# Mutational analysis of a minibinder against a Hahella polyketide synthase-related protein

The target is a Hahella sequence annotated as "polyketide synthase modules and related protein".

Target: MKLEKEYIVSFILDRASELTKTSREQLIGDTALASIGVDSLYAVLICGRLEDHFGIEIEPILMFEHRTANEVADALLKMAQPV

Starting minibinder: SPEEEEKLRERLRRLREWLKRAIRRGENIELIREILSNFYERYARIPGISAAGIEAVARFLVENEDALDAFFDELIDVIIDDLRRRAA

Modelled complex:
Amino acid sequence: MKLEKEYIVSFILDRASELTKTSREQLIGDTALASIGVDSLYAVLICGRLEDHFGIEIEPILMFEHRTANEVADALLKMAQPV
Amino acid sequence: SPEEEEKLRERLRRLREWLKRAIRRGENIELIREILSNFYERYARIPGISAAGIEAVARFLVENEDALDAFFDELIDVIIDDLRRRAA
Repeated sequence: MKLEKEYIVSFILDRASELTKTSREQLIGDTALASIGVDSLYAVLICGRLEDHFGIEIEPILMFEHRTANEVADALLKMAQPV
Repeated sequence: SPEEEEKLRERLRRLREWLKRAIRRGENIELIREILSNFYERYARIPGISAAGIEAVARFLVENEDALDAFFDELIDVIIDDLRRRAA
């Protein structure tokens, strides 16, 4: 599977929408995830879904260090593409 | 499912160990307090506690590693029970 930022962002937003029960249409890559109800548990759950779906190991703090799906996706791309 | 619950327990234990390491290094303390405050507020379920009280709990957990361990042990069980109830 090709690892692209837009796909990662969409994956994160889909999971956030499901967990918080917000309209997916209201969410964009720069939406502050905390503002829509992504709490500490939801951050852990989304991180787990990312690990499972993309087959990568993610530091537990990644979702907490970044405010938006765009920022998380950028961080994942830097980690997931070692030479 | 029991497999998904065990994965969540492991992820929460990994987070606890990360927090303990960061606290020992004095790194990310404000972020850690925010994480702990959020868990406590949403899942500890002490009615009537003030925002200042929640912040005081988070500071105590950062300052007392044994209390942090105990907090996470109880937190993990509360979260799993809550998810089971929501699924029912």

All structures and binding effects described here are computed predictions, not experimental findings.

## 1. K7R/R11Y/R14H

K7R/R11Y/R14H is predicted to be strongly unfavorable for binding. In the parent, Lys7, Arg11 and Arg14 of helix 1 form salt bridges with the target's Glu51 and Asp52. The variant has no reliable pose, plausibly because tyrosine and mostly neutral histidine remove charges that complement this acidic patch.

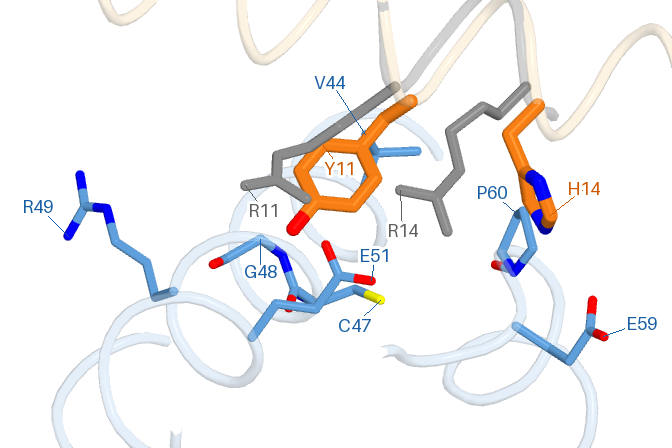
R11Y and R14H overlaid on the parent's pose near target Val44, Glu51 and Pro60, with old side chains gray, new ones orange and target residues blue. Dashes in these pictures mark polar contacts in a single prediction; only those that persist from model to model count as bonds in the text.

## 2. L8V/L15V/Y43W

The L8V/L15V/Y43W variant is a weaker predicted binder than the parent. In helix 1, Val8 keeps target Leu45 but loses Leu41, while Val15 keeps Pro60 and trades Phe64 for Val44. Trp43, in helix 2, meets target Leu41 as tyrosine did. The shorter valines may fill the hydrophobic interface less completely.

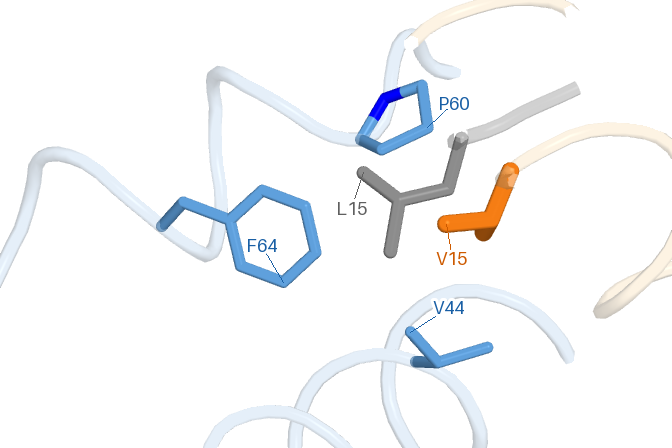
L15V beside target Val44, Pro60 and Phe64.

## 3. R11E/F39M

The R11E/F39M variant is expected to bind far less tightly than the parent. No dependable pose emerges. Glutamate would face target Glu51 and Asp52 with a like charge, and methionine replaces a helix 2 ring that rests on target Ser40 and Leu41. Either could contribute.

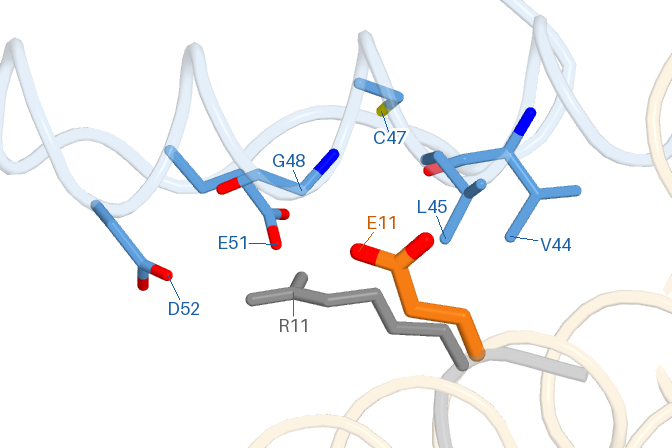
R11E overlaid on the parent's pose near target Glu51 and Asp52.

## 4. L8Q/I35V/R42T

Set against the parent, L8Q/I35V/R42T is a much weaker binder in the model. Polar Gln8 only grazes the target's Val44 and Leu45. In helix 2, Val35 retains target Phe64 but loses the backbone hydrogen bond to Ser40, and Thr42 gives up the salt bridge to Asp39. Binder Asn38 also loses contacts, suggesting a general loosening.

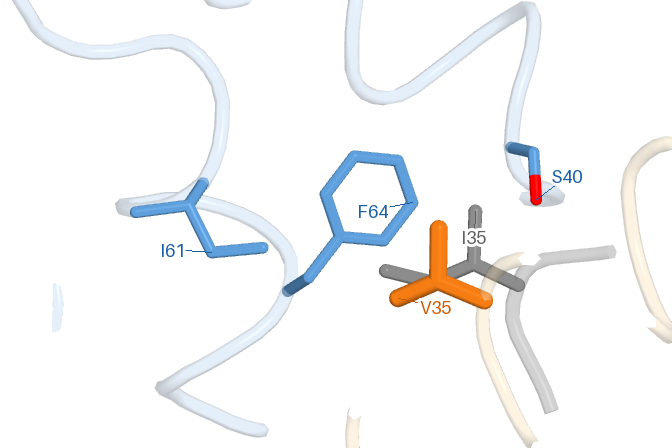
I35V near target Ser40, Ile61 and Phe64.

## 5. N38G/L83R

Relative to the parent, N38G/L83R leaves predicted binding about the same. Glycine removes Asn38's hydrogen bonds to target Ser40 and its packing against Asp39, while Arg83, in helix 4, newly reaches target Leu45. The changes may offset each other, or both may matter little.

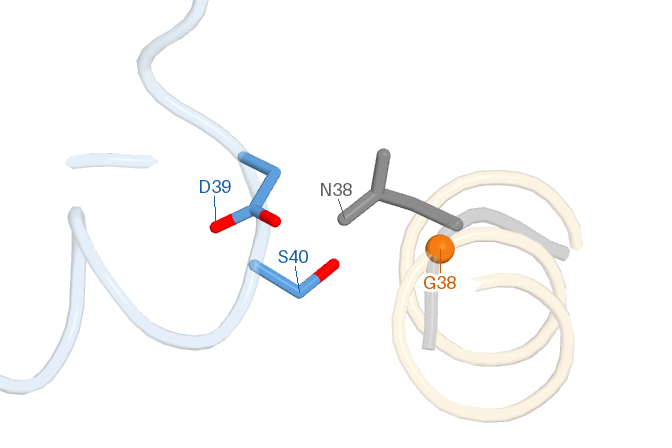
N38G beside target Asp39 and Ser40.

## 6. R16L/I49E

The sequence containing R16L/I49E is predicted to bind with essentially unchanged tightness. Neither binder position, 16 in helix 1 or 49 in a loop, contacts the target consistently before or after mutation, which probably explains the tolerance.

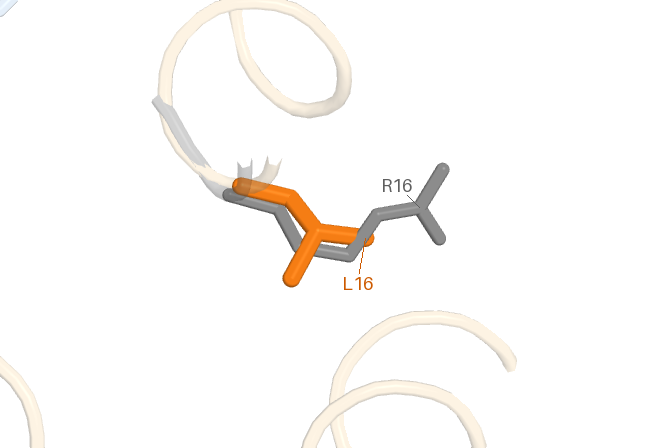
R16L, with no target residue close enough to draw.

## 7. L8Y/Y43W

L8Y/Y43W is computed to be highly unfavorable for binding. Tyr8 keeps target Leu45 and gains a hydrogen bond to Arg49, but loses Leu41, which Trp43 still touches. The two larger rings may fit poorly here, although the contacts alone do not explain so large a decline.

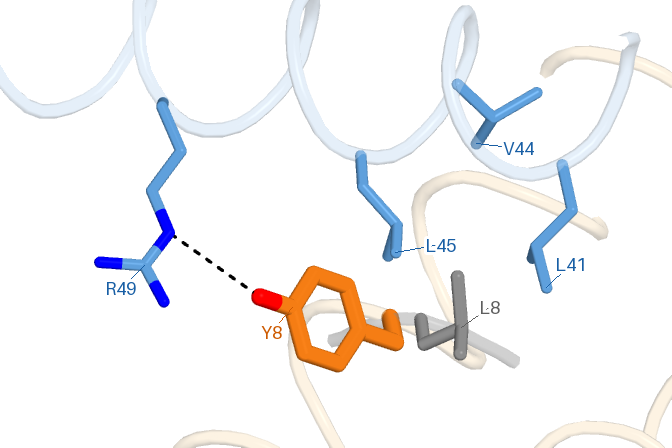
L8Y among target Leu41, Val44, Leu45 and Arg49.

## 8. R13N/Y43A/L83R

The R13N/Y43A/L83R variant is a stronger predicted binder and becomes the parent. Position 13, in helix 1, has no steady target contact with either side chain. Ala43 relinquishes target Leu41, binder Arg42 now packs against it, and Arg83 reaches target Leu45. Binder Arg11 and Leu31 lose target Val44 and Glu65, respectively. Removing the tyrosine may let Arg42 settle closer, but no mutation can be credited alone.

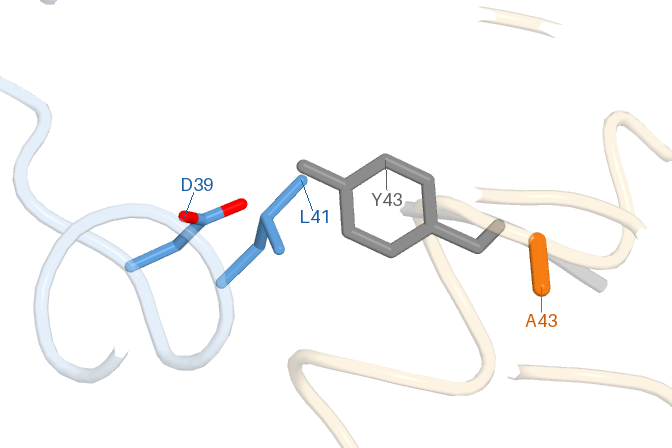
Y43A near target Asp39 and Leu41.

## 9. L12I/W18L

The L12I/W18L variant is expected to bind much less tightly than the parent. In helix 1, Leu12 covers target Val44 and Trp18 covers Ile61, and the variant cannot be placed with confidence. Both replacements remain hydrophobic, so side-chain shape and size probably matter.

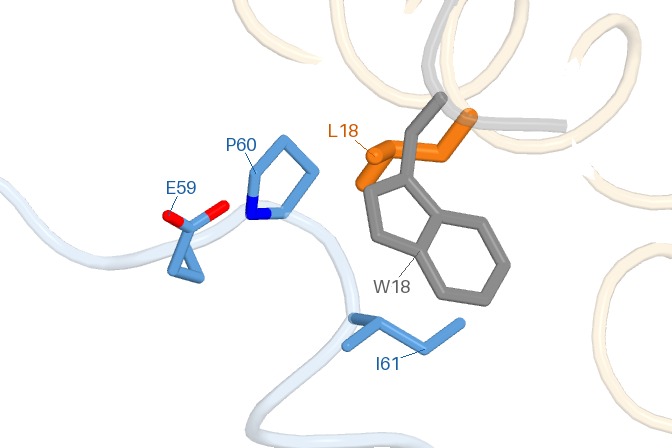
W18L overlaid on the parent's pose near target Glu59, Pro60 and Ile61.

## 10. R14I/L15Y

Compared with the parent, R14I/L15Y is a far weaker predicted binder. Its pose is uncertain. Isoleucine cannot reproduce Arg14's salt bridge to target Glu51 or its hydrogen bond to the Ile58 backbone, and tyrosine may crowd the site Leu15 fills against target Pro60 and Phe64.

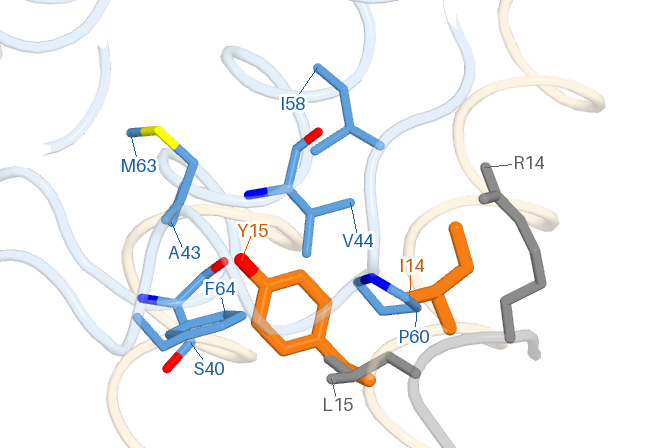
R14I and L15Y overlaid on the parent's pose near target Ile58, Pro60 and Phe64.

## 11. I79F/R83K

Relative to the parent, I79F/R83K makes the binder poorer in the model. In helix 4, Phe79 preserves the contact with target Leu41, but Lys83 no longer holds Leu45. Binder Leu8 also loses Leu45, so reduced cover of this leucine may explain the decline.

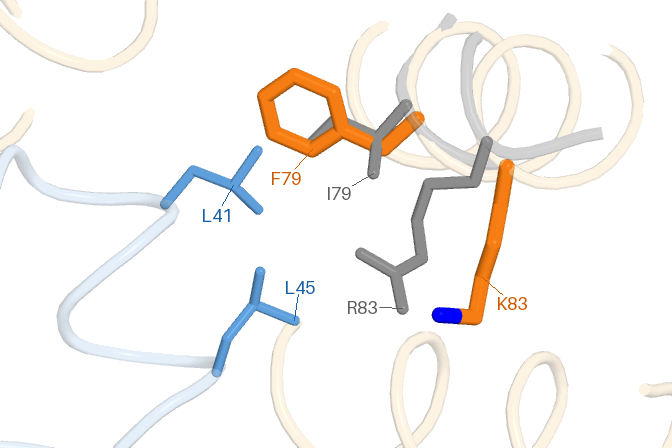
I79F and R83K beside target Leu41 and Leu45.

## 12. R11Y/I35M/F39Y

The sequence containing R11Y/I35M/F39Y is predicted to bind far more loosely. No reliable pose is found. Tyrosine again removes Arg11's charge, which pairs with target Glu51 and Asp52. The other mutations may disturb the fit of binder Ile35 and Phe39 against target Ser40, Leu41 and Phe64.

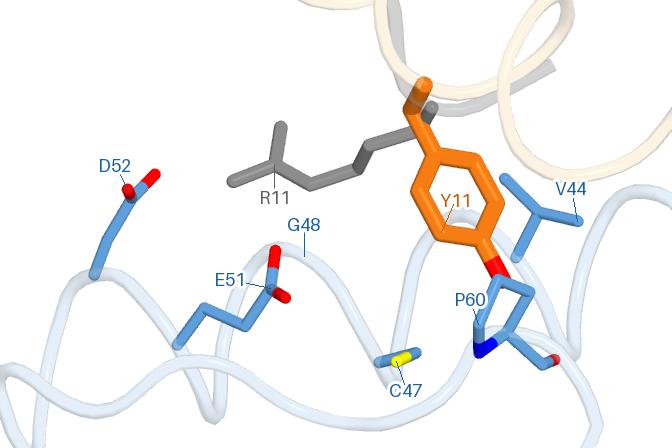
R11Y overlaid on the parent's pose near target Gly48, Glu51 and Asp52.

## 13. L12I/R42Y/I79Y

L12I/R42Y/I79Y is predicted to be very unfavorable for binding. Ile12 scarcely reaches target Val44. Both new tyrosines touch target Leu41, but position 42 loses Arg42's salt bridge to Asp39 and its packing against the target's own Tyr42. Aromatic bulk appears not to compensate for these losses.

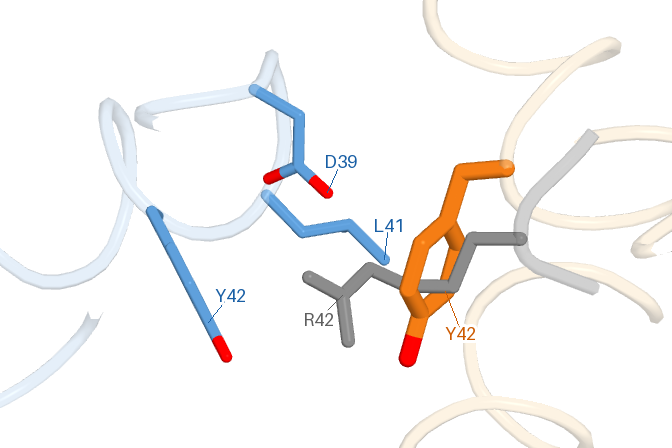
R42Y beside target Asp39, Leu41 and Tyr42.

## 14. R11K/N38D

The R11K/N38D variant is a much weaker predicted binder than the parent. Lys11 pairs with target Glu51 but loses Asp52 and both the packing and backbone hydrogen bond at Gly48. Asp38 keeps the asparagine's contacts, yet brings a negative charge beside target Asp39. Arginine's broad guanidinium group may be needed, or the added acid may be repelled.

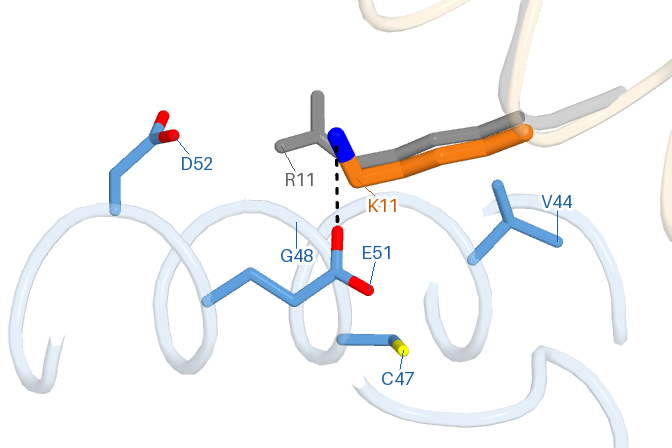
R11K near target Gly48, Glu51 and Asp52.

## 15. W18S/R42E

The W18S/R42E variant is expected to bind less tightly than the parent. Ser18 still touches target Ile61 and hydrogen-bonds to Glu59, while binder Leu19 and Arg21 gain contacts with those residues, respectively. Glu42 hydrogen-bonds to the target's Ser40 backbone, but replaces the salt bridge to Asp39 with a like-charge approach. Repulsion and the smaller side chain at 18 may outweigh the gains.

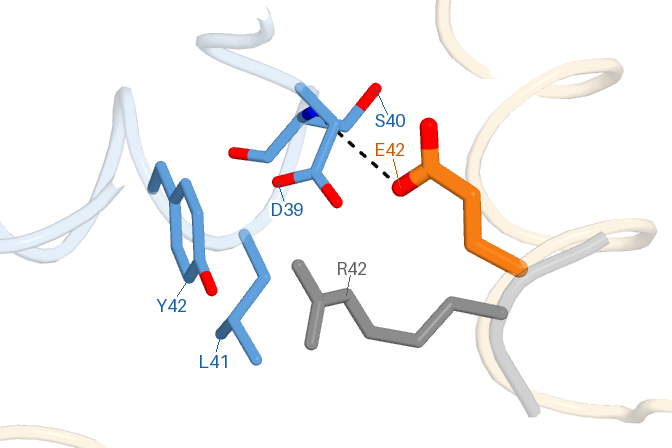
R42E near target Asp39, Ser40, Leu41 and Tyr42.

## 16. P47R/I54A

Set against the parent, P47R/I54A is a stronger predicted binder, and it becomes the new parent. Neither position 47, in helix 2, nor 54, in helix 3, steadily contacts the target before or after. Elsewhere, binder Trp18 gains target Pro60 and Leu31 regains Glu65. The effect is presumably indirect, perhaps through helix geometry or internal packing.

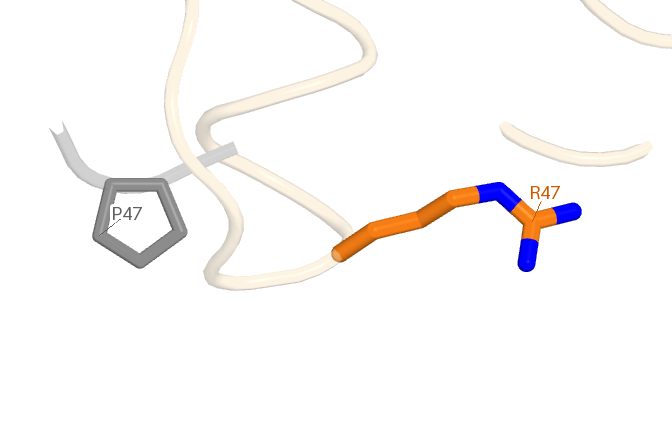
P47R, with the previous binder overlaid on the new pose and no target residue close enough to draw.

## 17. L12F/R14T/R42Y

Relative to the parent, L12F/R14T/R42Y makes the binder far poorer by prediction. The complex has no trustworthy pose. Replacing Arg14 and Arg42 removes partners for target Glu51 and Asp39, and phenylalanine may be too bulky where Leu12 meets target Val44.

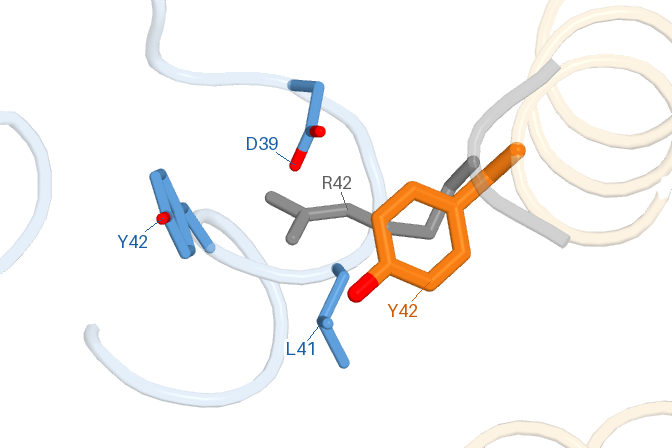
R42Y near target Asp39, Leu41 and Tyr42.

## 18. L8V/I35G

The sequence containing L8V/I35G is predicted to bind much more loosely. Its placement is unresolved. Valine shortens the side chain facing target Leu45, while glycine removes the one against Phe64 and may destabilize helix 2.

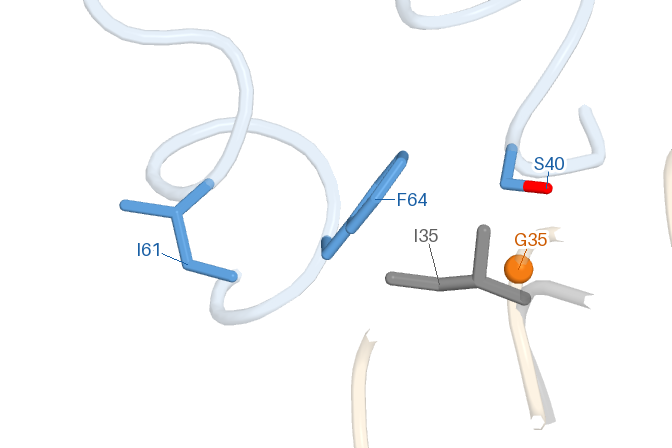
I35G near target Ser40, Ile61 and Phe64.

## What the predictions favor

The best design is variant 16, which carries R13N/Y43A/P47R/I54A/L83R. It has a confidently modelled interface and is predicted to bind far better than the starting sequence.

Final minibinder: SPEEEEKLRERLNRLREWLKRAIRRGENIELIREILSNFYERAARIRGISAAGAEAVARFLVENEDALDAFFDELIDVIIDDRRRRAA

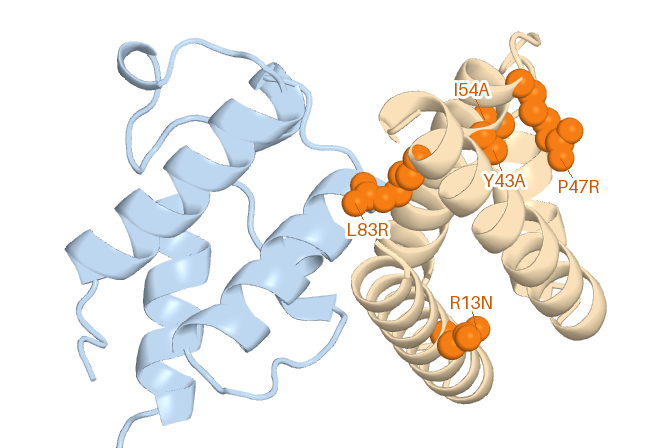
The final complex, with the target pale blue, the binder pale orange and side chains that differ from the start as orange spheres.

The predictions favor a close hydrophobic fit flanked by positive charges. On helix 1, leucines at 8, 12 and 15 cover target Leu45, Val44, Pro60 and Phe64, and Trp18 covers Pro60 and Ile61. Binder Leu31 and Ile35 also meet target Phe64, while Phe39 and Ile79 meet Leu41. Binder Lys7, Arg11 and Arg14 complement target Glu51 and Asp52, and Arg42 and Arg45 pair with Asp39. Binder Asn38 hydrogen-bonds to target Ser40, although one variant tolerates its loss.

Because every variant combines mutations, individual preferences remain inferences. The predictions favor keeping arginine at 11, 14 and 42, and accommodate alanine at 43 with arginine at 83. They argue against placing acids opposite the target's acids, and against shrinking, enlarging or rebranching the hydrophobic side chains at 8, 12, 15 and 35.